The target is a VRR-NUC domain-containing protein from the Pseudomonadaceae, and the sequence used here may cover just one domain of it. The binder is a nanobody of 121 residues.

Target sequence: MASKAPLETQEQSNLIKWFRLQYRPIADCLFCIPNGSVLAGGVVARAKQMTRLKKEGLVVGVSDLFLMQPSCKYHGLFIEMKRKTGATVSEDQLKFIERAEKQGYKAVVCKGFEEAKDVIQDYLDVKG

Starting nanobody: EVQLVESGGGLVQAGGFLRLSCELRGSTSNSYFMAWFRQAPGKEREFVAGMGSTTEYAEFVKGRFTISRDNAKSTVYLQMSSLKPEDTAIYFCARGVGVSSDTSPLMYYYWGRGTQVTVSS

Co-folded model of the target and the binder:
Amino acid sequence: MASKAPLETQEQSNLIKWFRLQYRPIADCLFCIPNGSVLAGGVVARAKQMTRLKKEGLVVGVSDLFLMQPSCKYHGLFIEMKRKTGATVSEDQLKFIERAEKQGYKAVVCKGFEEAKDVIQDYLDVKG
Amino acid sequence: EVQLVESGGGLVQAGGFLRLSCELRGSTSNSYFMAWFRQAPGKEREFVAGMGSTTEYAEFVKGRFTISRDNAKSTVYLQMSSLKPEDTAIYFCARGVGVSSDTSPLMYYYWGRGTQVTVSS
Repeated sequence: MASKAPLETQEQSNLIKWFRLQYRPIADCLFCIPNGSVLAGGVVARAKQMTRLKKEGLVVGVSDLFLMQPSCKYHGLFIEMKRKTGATVSEDQLKFIERAEKQGYKAVVCKGFEEAKDVIQDYLDVKG
Repeated sequence: EVQLVESGGGLVQAGGFLRLSCELRGSTSNSYFMAWFRQAPGKEREFVAGMGSTTEYAEFVKGRFTISRDNAKSTVYLQMSSLKPEDTAIYFCARGVGVSSDTSPLMYYYWGRGTQVTVSS
């Protein structure tokens, strides 16, 4: 239970590393979005950080990654990274995904590096 | 906006056949996991079959139902055979938010209105 966040972080880091090597011309188009999933300190410190981030524009439920590259009919791709097993998706995350789709973005929950890699490769397929 | 339109339900005798269809309309890709759920009166909605990167069937379906899809028509099908009275339910099509299997209805945001299947003995 306590180790779930590190596993998701590792899967995400692997994806970023892979993407930067595979798609060098657009390497910086895939980037993380602050969403409060990794905050430092104890309970009180994390709560203060979250309150400040919300005032600064953090959207609860926002996906972990955004690929700022239009493809097919979509303006970009949001990716919610989850661990390979036992993943759950919060109501706030589902609401964000719906909002992104209404605005013409693709938004996908990915269970681990391999799934996210496949999603990105499919998304960037020019056959469209 | 994403819309799911089911059709193909009806009244059929035990042992019979039905083919349910679910047309995906709106701005959505064919890569998402698609699932059929069913709900009998007084019961919770339960997973029947799904298709995405893999295909999955509920144990009670084994061998009787086949899920398939036609990406050119943006349509998912559930071919039902050897129907039993206990298959009587409203059948719902759902689009997942990911590409891999999930049997929990809580992992689905987009749902059709459902189509009634009634199997008489």

Both chains are numbered sequentially, without an antibody numbering scheme. The site on the target takes in strand residues Lys106 to Val109 and Lys111, helix residues including Leu94, Ile97, Glu98, Glu101, Glu115 and Val119, and loop residues Tyr74 and Ala87 to Val89. The nanobody meets it with CDR1 (here positions 28 to 32) and CDR3 (95 to 110).

Every structure and outcome below is computed, and no binding has been measured. Each variant is built on the template, the best design so far, and compared with it.

What happens with Y32F, L106N and M107W? Binder Tyr32 packs on target Lys106 and Val108 and hydrogen bonds to Glu101 and the Ala107 backbone. Binder Leu106 grazes target Leu94, and Met107 rests on target Thr88 and Val89.

Predicted affinity rises, and this variant becomes the template. Phe32 keeps the packing without the hydrogen bonds, and Asn106 bonds to the target's Val89 backbone. Trp107 spreads across target Lys82, Ala87, Thr88, Val89, Val109 and Lys111. A broad ring plausibly suits this patch of small residues and lysine stems, though the three replacements share the credit.

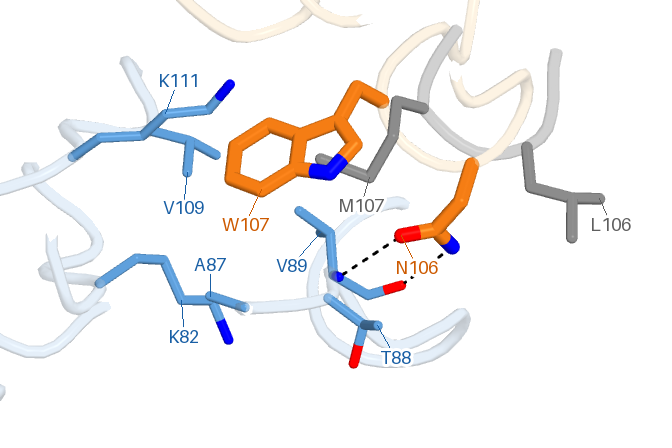
M107W and L106N beside target Lys82, Ala87 to Val89, Val109 and Lys111, with old side chains gray, new ones orange and target residues blue. The close-ups each come from a single predicted structure, whose polar contacts are dashed; some don't hold up in repeat predictions, and the text doesn't count them.

What about S31N, D102N and N106G? Binder Ser31 hydrogen bonds to target Lys106, Asp102 forms a salt bridge with target Lys111, and Asn106 holds the target's Val89 backbone.

Predicted affinity falls sharply, and the model cannot place the nanobody reliably. Removing a charge and a hydrogen-bonding side chain together may be costly, but there are no trustworthy contacts to confirm it.

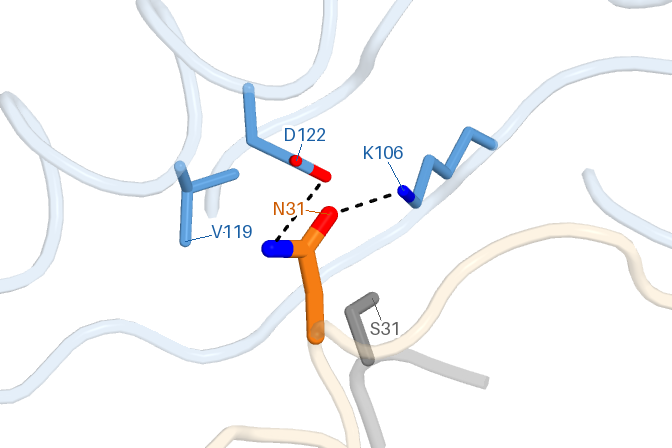
S31N with target Lys106, Val119 and Asp122.

How do S100F, S101R and W107S fare? Binder Ser100 hydrogen bonds to target Glu115, the backbone of Ser101 bonds to target Lys111, and Trp107 covers the patch around target Val89.

The result is a large fall in predicted affinity, with no dependable arrangement of the complex. Serine could cover little of the tryptophan's footprint and phenylalanine has no hydroxyl for Glu115, so either may contribute.

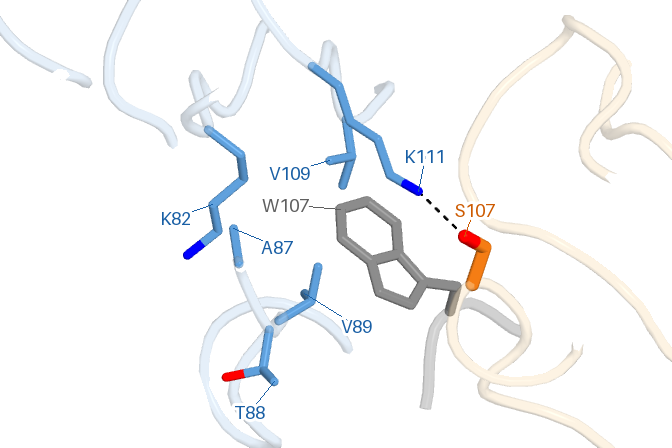
W107S with target Lys82, Ala87 to Val89, Val109 and Lys111.

What follows from S31D, F32E and W107L? Binder Ser31 and Phe32 both touch target Lys106, Phe32 also packs on target Val108, and Trp107 lies over the Val89 patch.

Predicted affinity falls steeply, and the docking is uncertain. Acids near a lysine might look attractive, but both aromatic rings are lost here, which probably outweighs any pairing of charges.

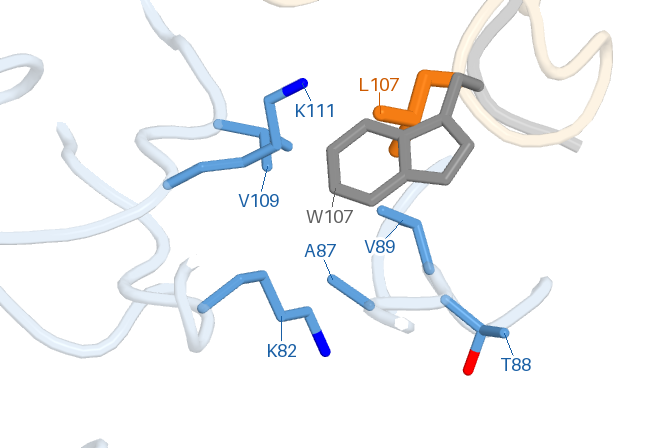
W107L with target Lys82, Ala87 to Val89, Val109 and Lys111.

Now what of T28D, S29G and Y109F? Binder Thr28 brushes target Lys73 and Tyr74, and in this template Ser29 hydrogen bonds to target Lys106. Binder Tyr109 packs on target Leu94 and Glu98 and hydrogen bonds to the latter.

Predicted affinity falls. Asp28 gains a salt bridge to target Lys106, Gly29 has no lasting contact, and Phe109 keeps the packing without the bond. Binder Phe32 also comes off target Lys106, and Val99 off target Val119. An exposed salt bridge may be poor payment for that packing.

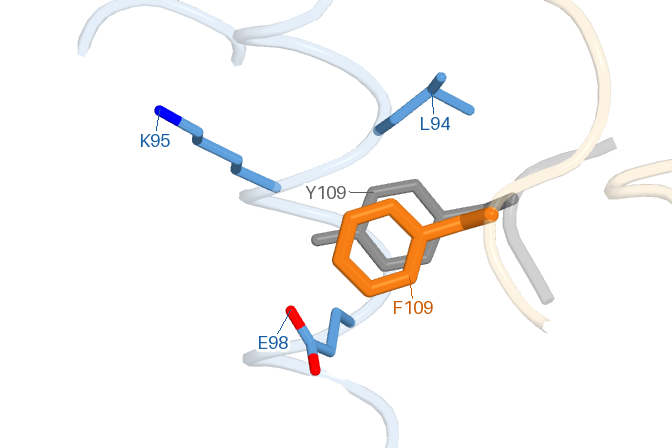
Y109F with target Leu94, Lys95 and Glu98.

Where do N106G and W107R lead? Binder Asn106 bonds to the target's Val89 backbone, while Trp107 packs from target Lys82 across to Lys111.

They bring a steep fall in predicted affinity. Gly106 loses contact, and Arg107 takes over the bond to Val89 without the ring's packing. Binder Thr28 gains a bond to target Lys106 and Ser100 leans on target Lys111, but Ser101 and Asp102 lose their bonds to Lys111, and Val99 leaves target Val119. A positive side chain in a lysine-flanked patch may unsettle the loop.

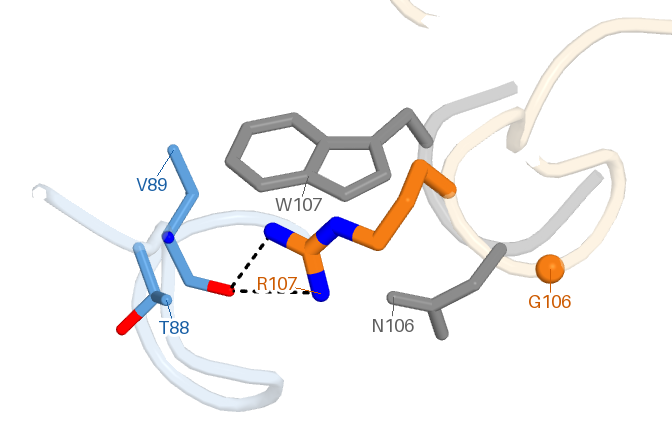
W107R and N106G with target Thr88 and Val89, the old binder laid onto the new pose.

What do S29E and V97W do? Binder Ser29 bonds to target Lys106. Binder Val97 packs on target Leu94 and Val109, and its backbone hydrogen bonds to that of Val109.

Predicted affinity falls a long way, and no convincing complex emerges. Tryptophan may be too bulky for a place where the two backbones meet, although Glu29 could share the blame.

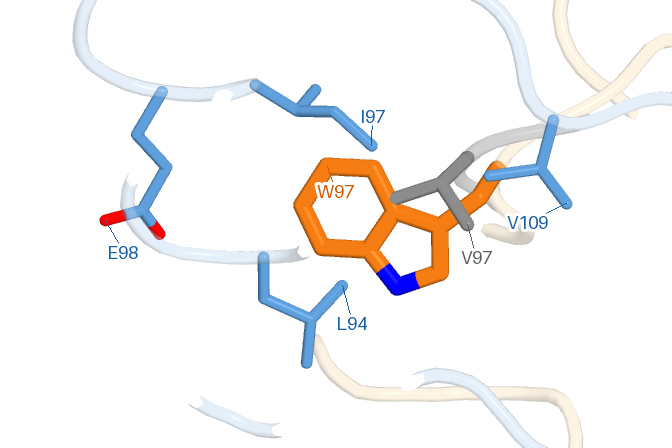
V97W with target Leu94, Ile97, Glu98 and Val109.

And V97Y with N106M? Binder Val97 sits against target Leu94 and Val109, and Asn106 bonds to the target's Val89 backbone.

Again the fall in predicted affinity is large and the placement unreliable. A ring at 97 may crowd the site, and methionine cannot reproduce the amide's hydrogen bond.

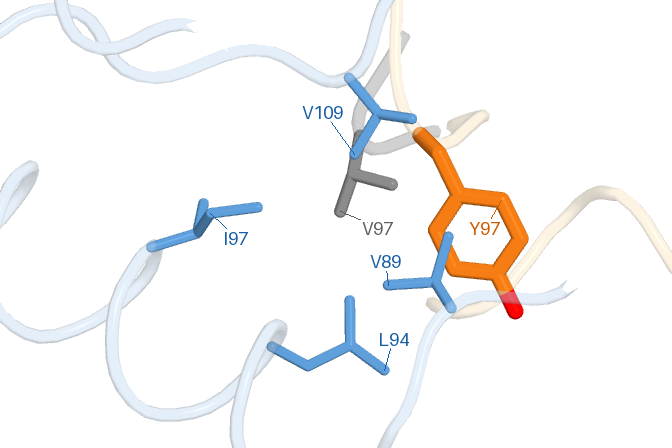
V97Y with target Val89, Leu94, Ile97 and Val109.

How does the template respond to S100T and W107E? Binder Ser100 bonds to target Glu115, and Trp107 packs on the patch that includes target Lys111.

Predicted affinity falls heavily. Thr100 keeps the bond to Glu115, and Glu107 forms a salt bridge with Lys111. However, binder Ser101 loses its bond to Lys111, Tyr109 its bond to target Glu98, and Phe32 its packing on target Lys106. Since threonine preserves the serine's contact, the missing ring is the likelier cause.

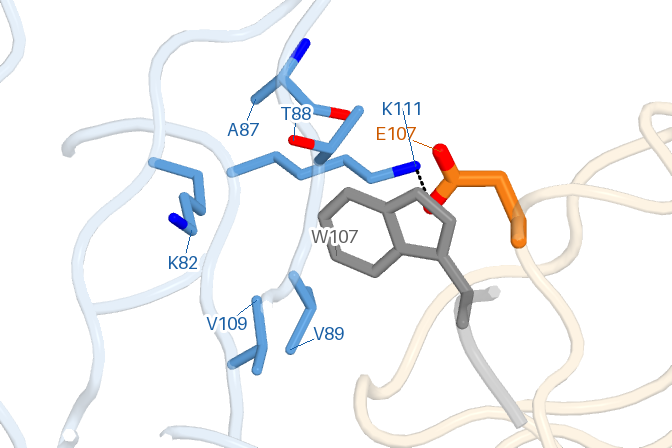
W107E with target Lys82, Ala87 to Val89, Val109 and Lys111.

What comes of G98S, S101R and Y110G? Binder Gly98 lightly touches target Val108 and Val109, and the Ser101 backbone bonds to target Lys111. Binder Tyr110 packs on target Glu101 and hydrogen bonds to it.

There is a large fall in predicted affinity. Ser98 adds bonds to target Glu115 and the Val109 backbone, and Arg101 keeps the backbone bond. Gly110 makes no stable contact, and neighbouring Tyr109 loses its packing on target Leu94 and its bond to Glu98. The ring at 110 may support this end of CDR3 against the helix.

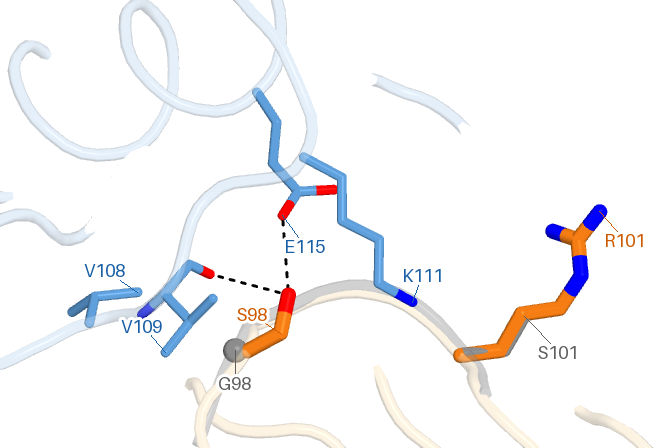
G98S and S101R with target Val108, Val109, Lys111 and Glu115.

What is the effect of V97L and S100Y? Binder Val97 packs on target Leu94 and Val109, and Ser100 bonds to target Glu115.

Predicted affinity falls markedly, despite several new contacts. Leu97 keeps the backbone bond and also reaches target Val89 and Ile97, while Tyr100 packs on target Glu115 and Asp118 and bonds to Asp118. Binder Ser29, Phe32 and Tyr110 gain contacts with target Tyr74, Glu101 and Glu98, respectively. Yet binder Phe32 leaves target Lys106, Val99 leaves Glu115, and Ser101 loses Lys111. The larger side chains may shift the loops out of position.

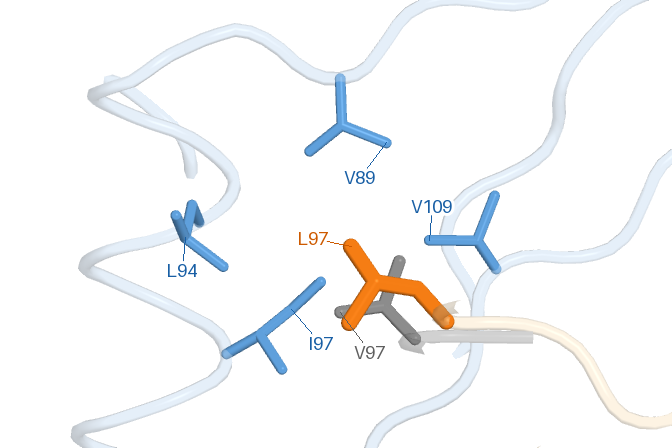
V97L with target Val89, Leu94, Ile97 and Val109.

What if the replacements are V97R and W107D? Binder Val97 and Trp107 both pack on target Val109, with the valine also touching target Leu94 and the tryptophan target Val89.

Predicted affinity falls far below the template's, and the model settles on no clear pose. Burying charges against these nonpolar surfaces is probably expensive.

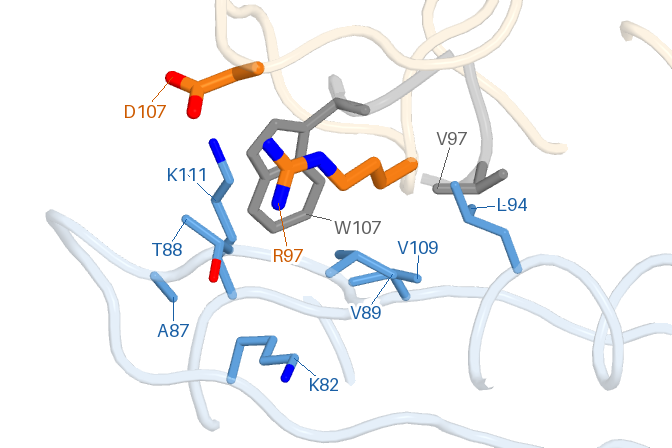
V97R and W107D with target Lys82, Ala87 to Val89, Leu94, Val109 and Lys111.

How about T28I, Y108F and Y109V? Binder Thr28 brushes target Lys73 and Tyr74, and Tyr108 has no consistent target contact. Binder Tyr109 packs on target Leu94 and Glu98 and bonds to Glu98.

Predicted affinity rises, so all three replacements enter the template. Ile28 touches as lightly as threonine did, Phe108 grazes target Leu94, and binder Val109 only skims Leu94 and Glu98. Trp107 gains a hydrogen bond to the target's Ala87 backbone. The loop may seat better, but the contacts explain little. The tyrosine's bond to Glu98 appears dispensable, so its loss alone is unlikely to explain the earlier variant containing Y109F.

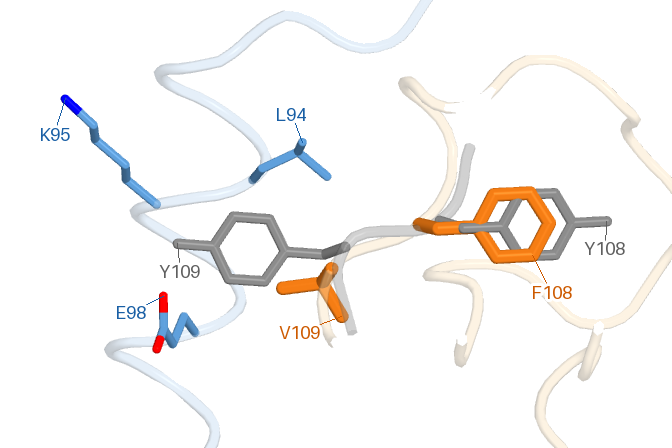
Y109V and Y108F with target Leu94, Lys95 and Glu98.

What do V99Y and Y110W bring? Binder Val99 packs on target Glu115 and Val119. Binder Tyr110 packs on target Glu98 and Glu101 and bonds to Glu101.

Predicted affinity is essentially unchanged, and the template stays. Tyr99 bonds to target Lys106 and Asp122 and packs on Val108, Val119 and Asp122, while Trp110 keeps the packing without the bond. Binder Ser31 switches from target Lys106 to Asp122, and binder Val109 packs more closely on target Leu94 and Glu98. Asn106 and Trp107 lose their bonds to the target backbone, so gains and losses seem to cancel.

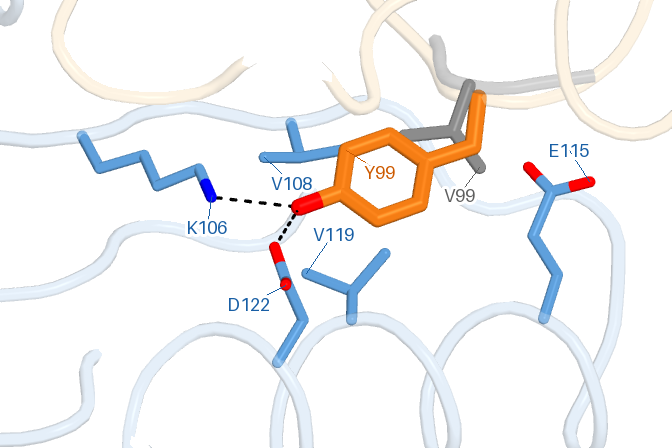
V99Y with target Lys106, Val108, Glu115, Val119 and Asp122.

What happens with G98A and V99T? Binder Gly98 lightly touches target Val108 and Val109, and Val99 packs on target Glu115 and Val119.

Predicted affinity rises, and this variant becomes the template. Ala98 grazes target Val108, Val109 and Glu115, and Thr99 only brushes Glu115 and Val119. These light contacts do not account for the gain. Alanine may stiffen the loop, and threonine may sit more comfortably beside an acid.

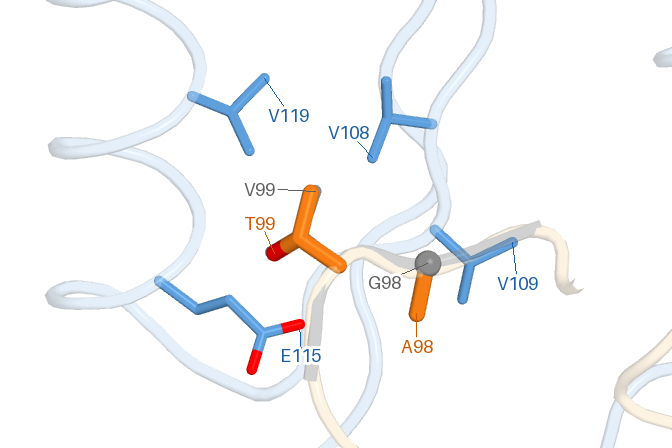
V99T and G98A with target Val108, Val109, Glu115 and Val119.

That variant is the best overall, carrying T28I, Y32F, G98A, V99T, L106N, M107W, Y108F and Y109V. Its predicted affinity is far above the starting design's, and its interface is modelled with confidence.

Final nanobody: EVQLVESGGGLVQAGGFLRLSCELRGSISNSFFMAWFRQAPGKEREFVAGMGSTTEYAEFVKGRFTISRDNAKSTVYLQMSSLKPEDTAIYFCARGVATSSDTSPNWFVYWGRGTQVTVSS

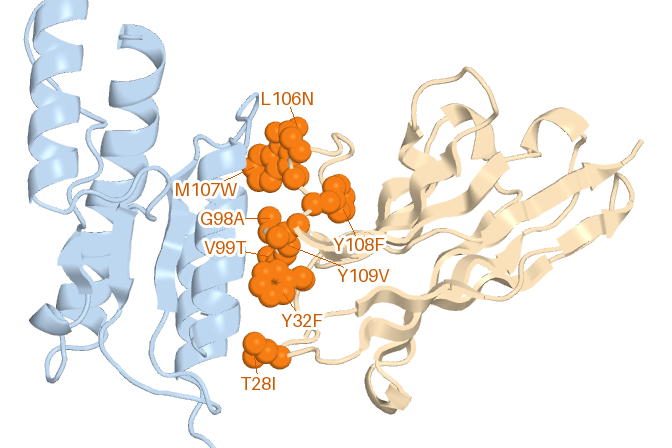
The whole final complex, with the target pale blue, the binder pale orange and side chains that differ from the start as orange spheres.

So what does this target want? The predictions favor tryptophan at binder 107, lying over target Ala87 to Val89, Val109 and Lys111, and a compact valine at binder 97, packed against target Leu94, Ile97 and Val109 with the backbones hydrogen bonded. Every variant that gives up either residue falls steeply, although none changes it alone. They also favor aromatic rings at binder 32, on target Lys106 and Val108, and at 110, on target Glu98 and Glu101.

Around this core, the favored design keeps polar partners: binder Ser31 for target Lys106, Arg95 for Glu101, Ser100 for Glu115, the Ser101 backbone and Asp102 for Lys111, and Asn106 for the Val89 backbone. Binder positions 28, 98, 99, 108 and 109 leave more room for change, with Ile28 and Val109 ending up packed on target Tyr74 and Glu98, respectively. The predictions argue against bulk at binder 97 or 100, small or charged side chains at 107, glycine at 106 or 110, and trading broad packing for a new salt bridge.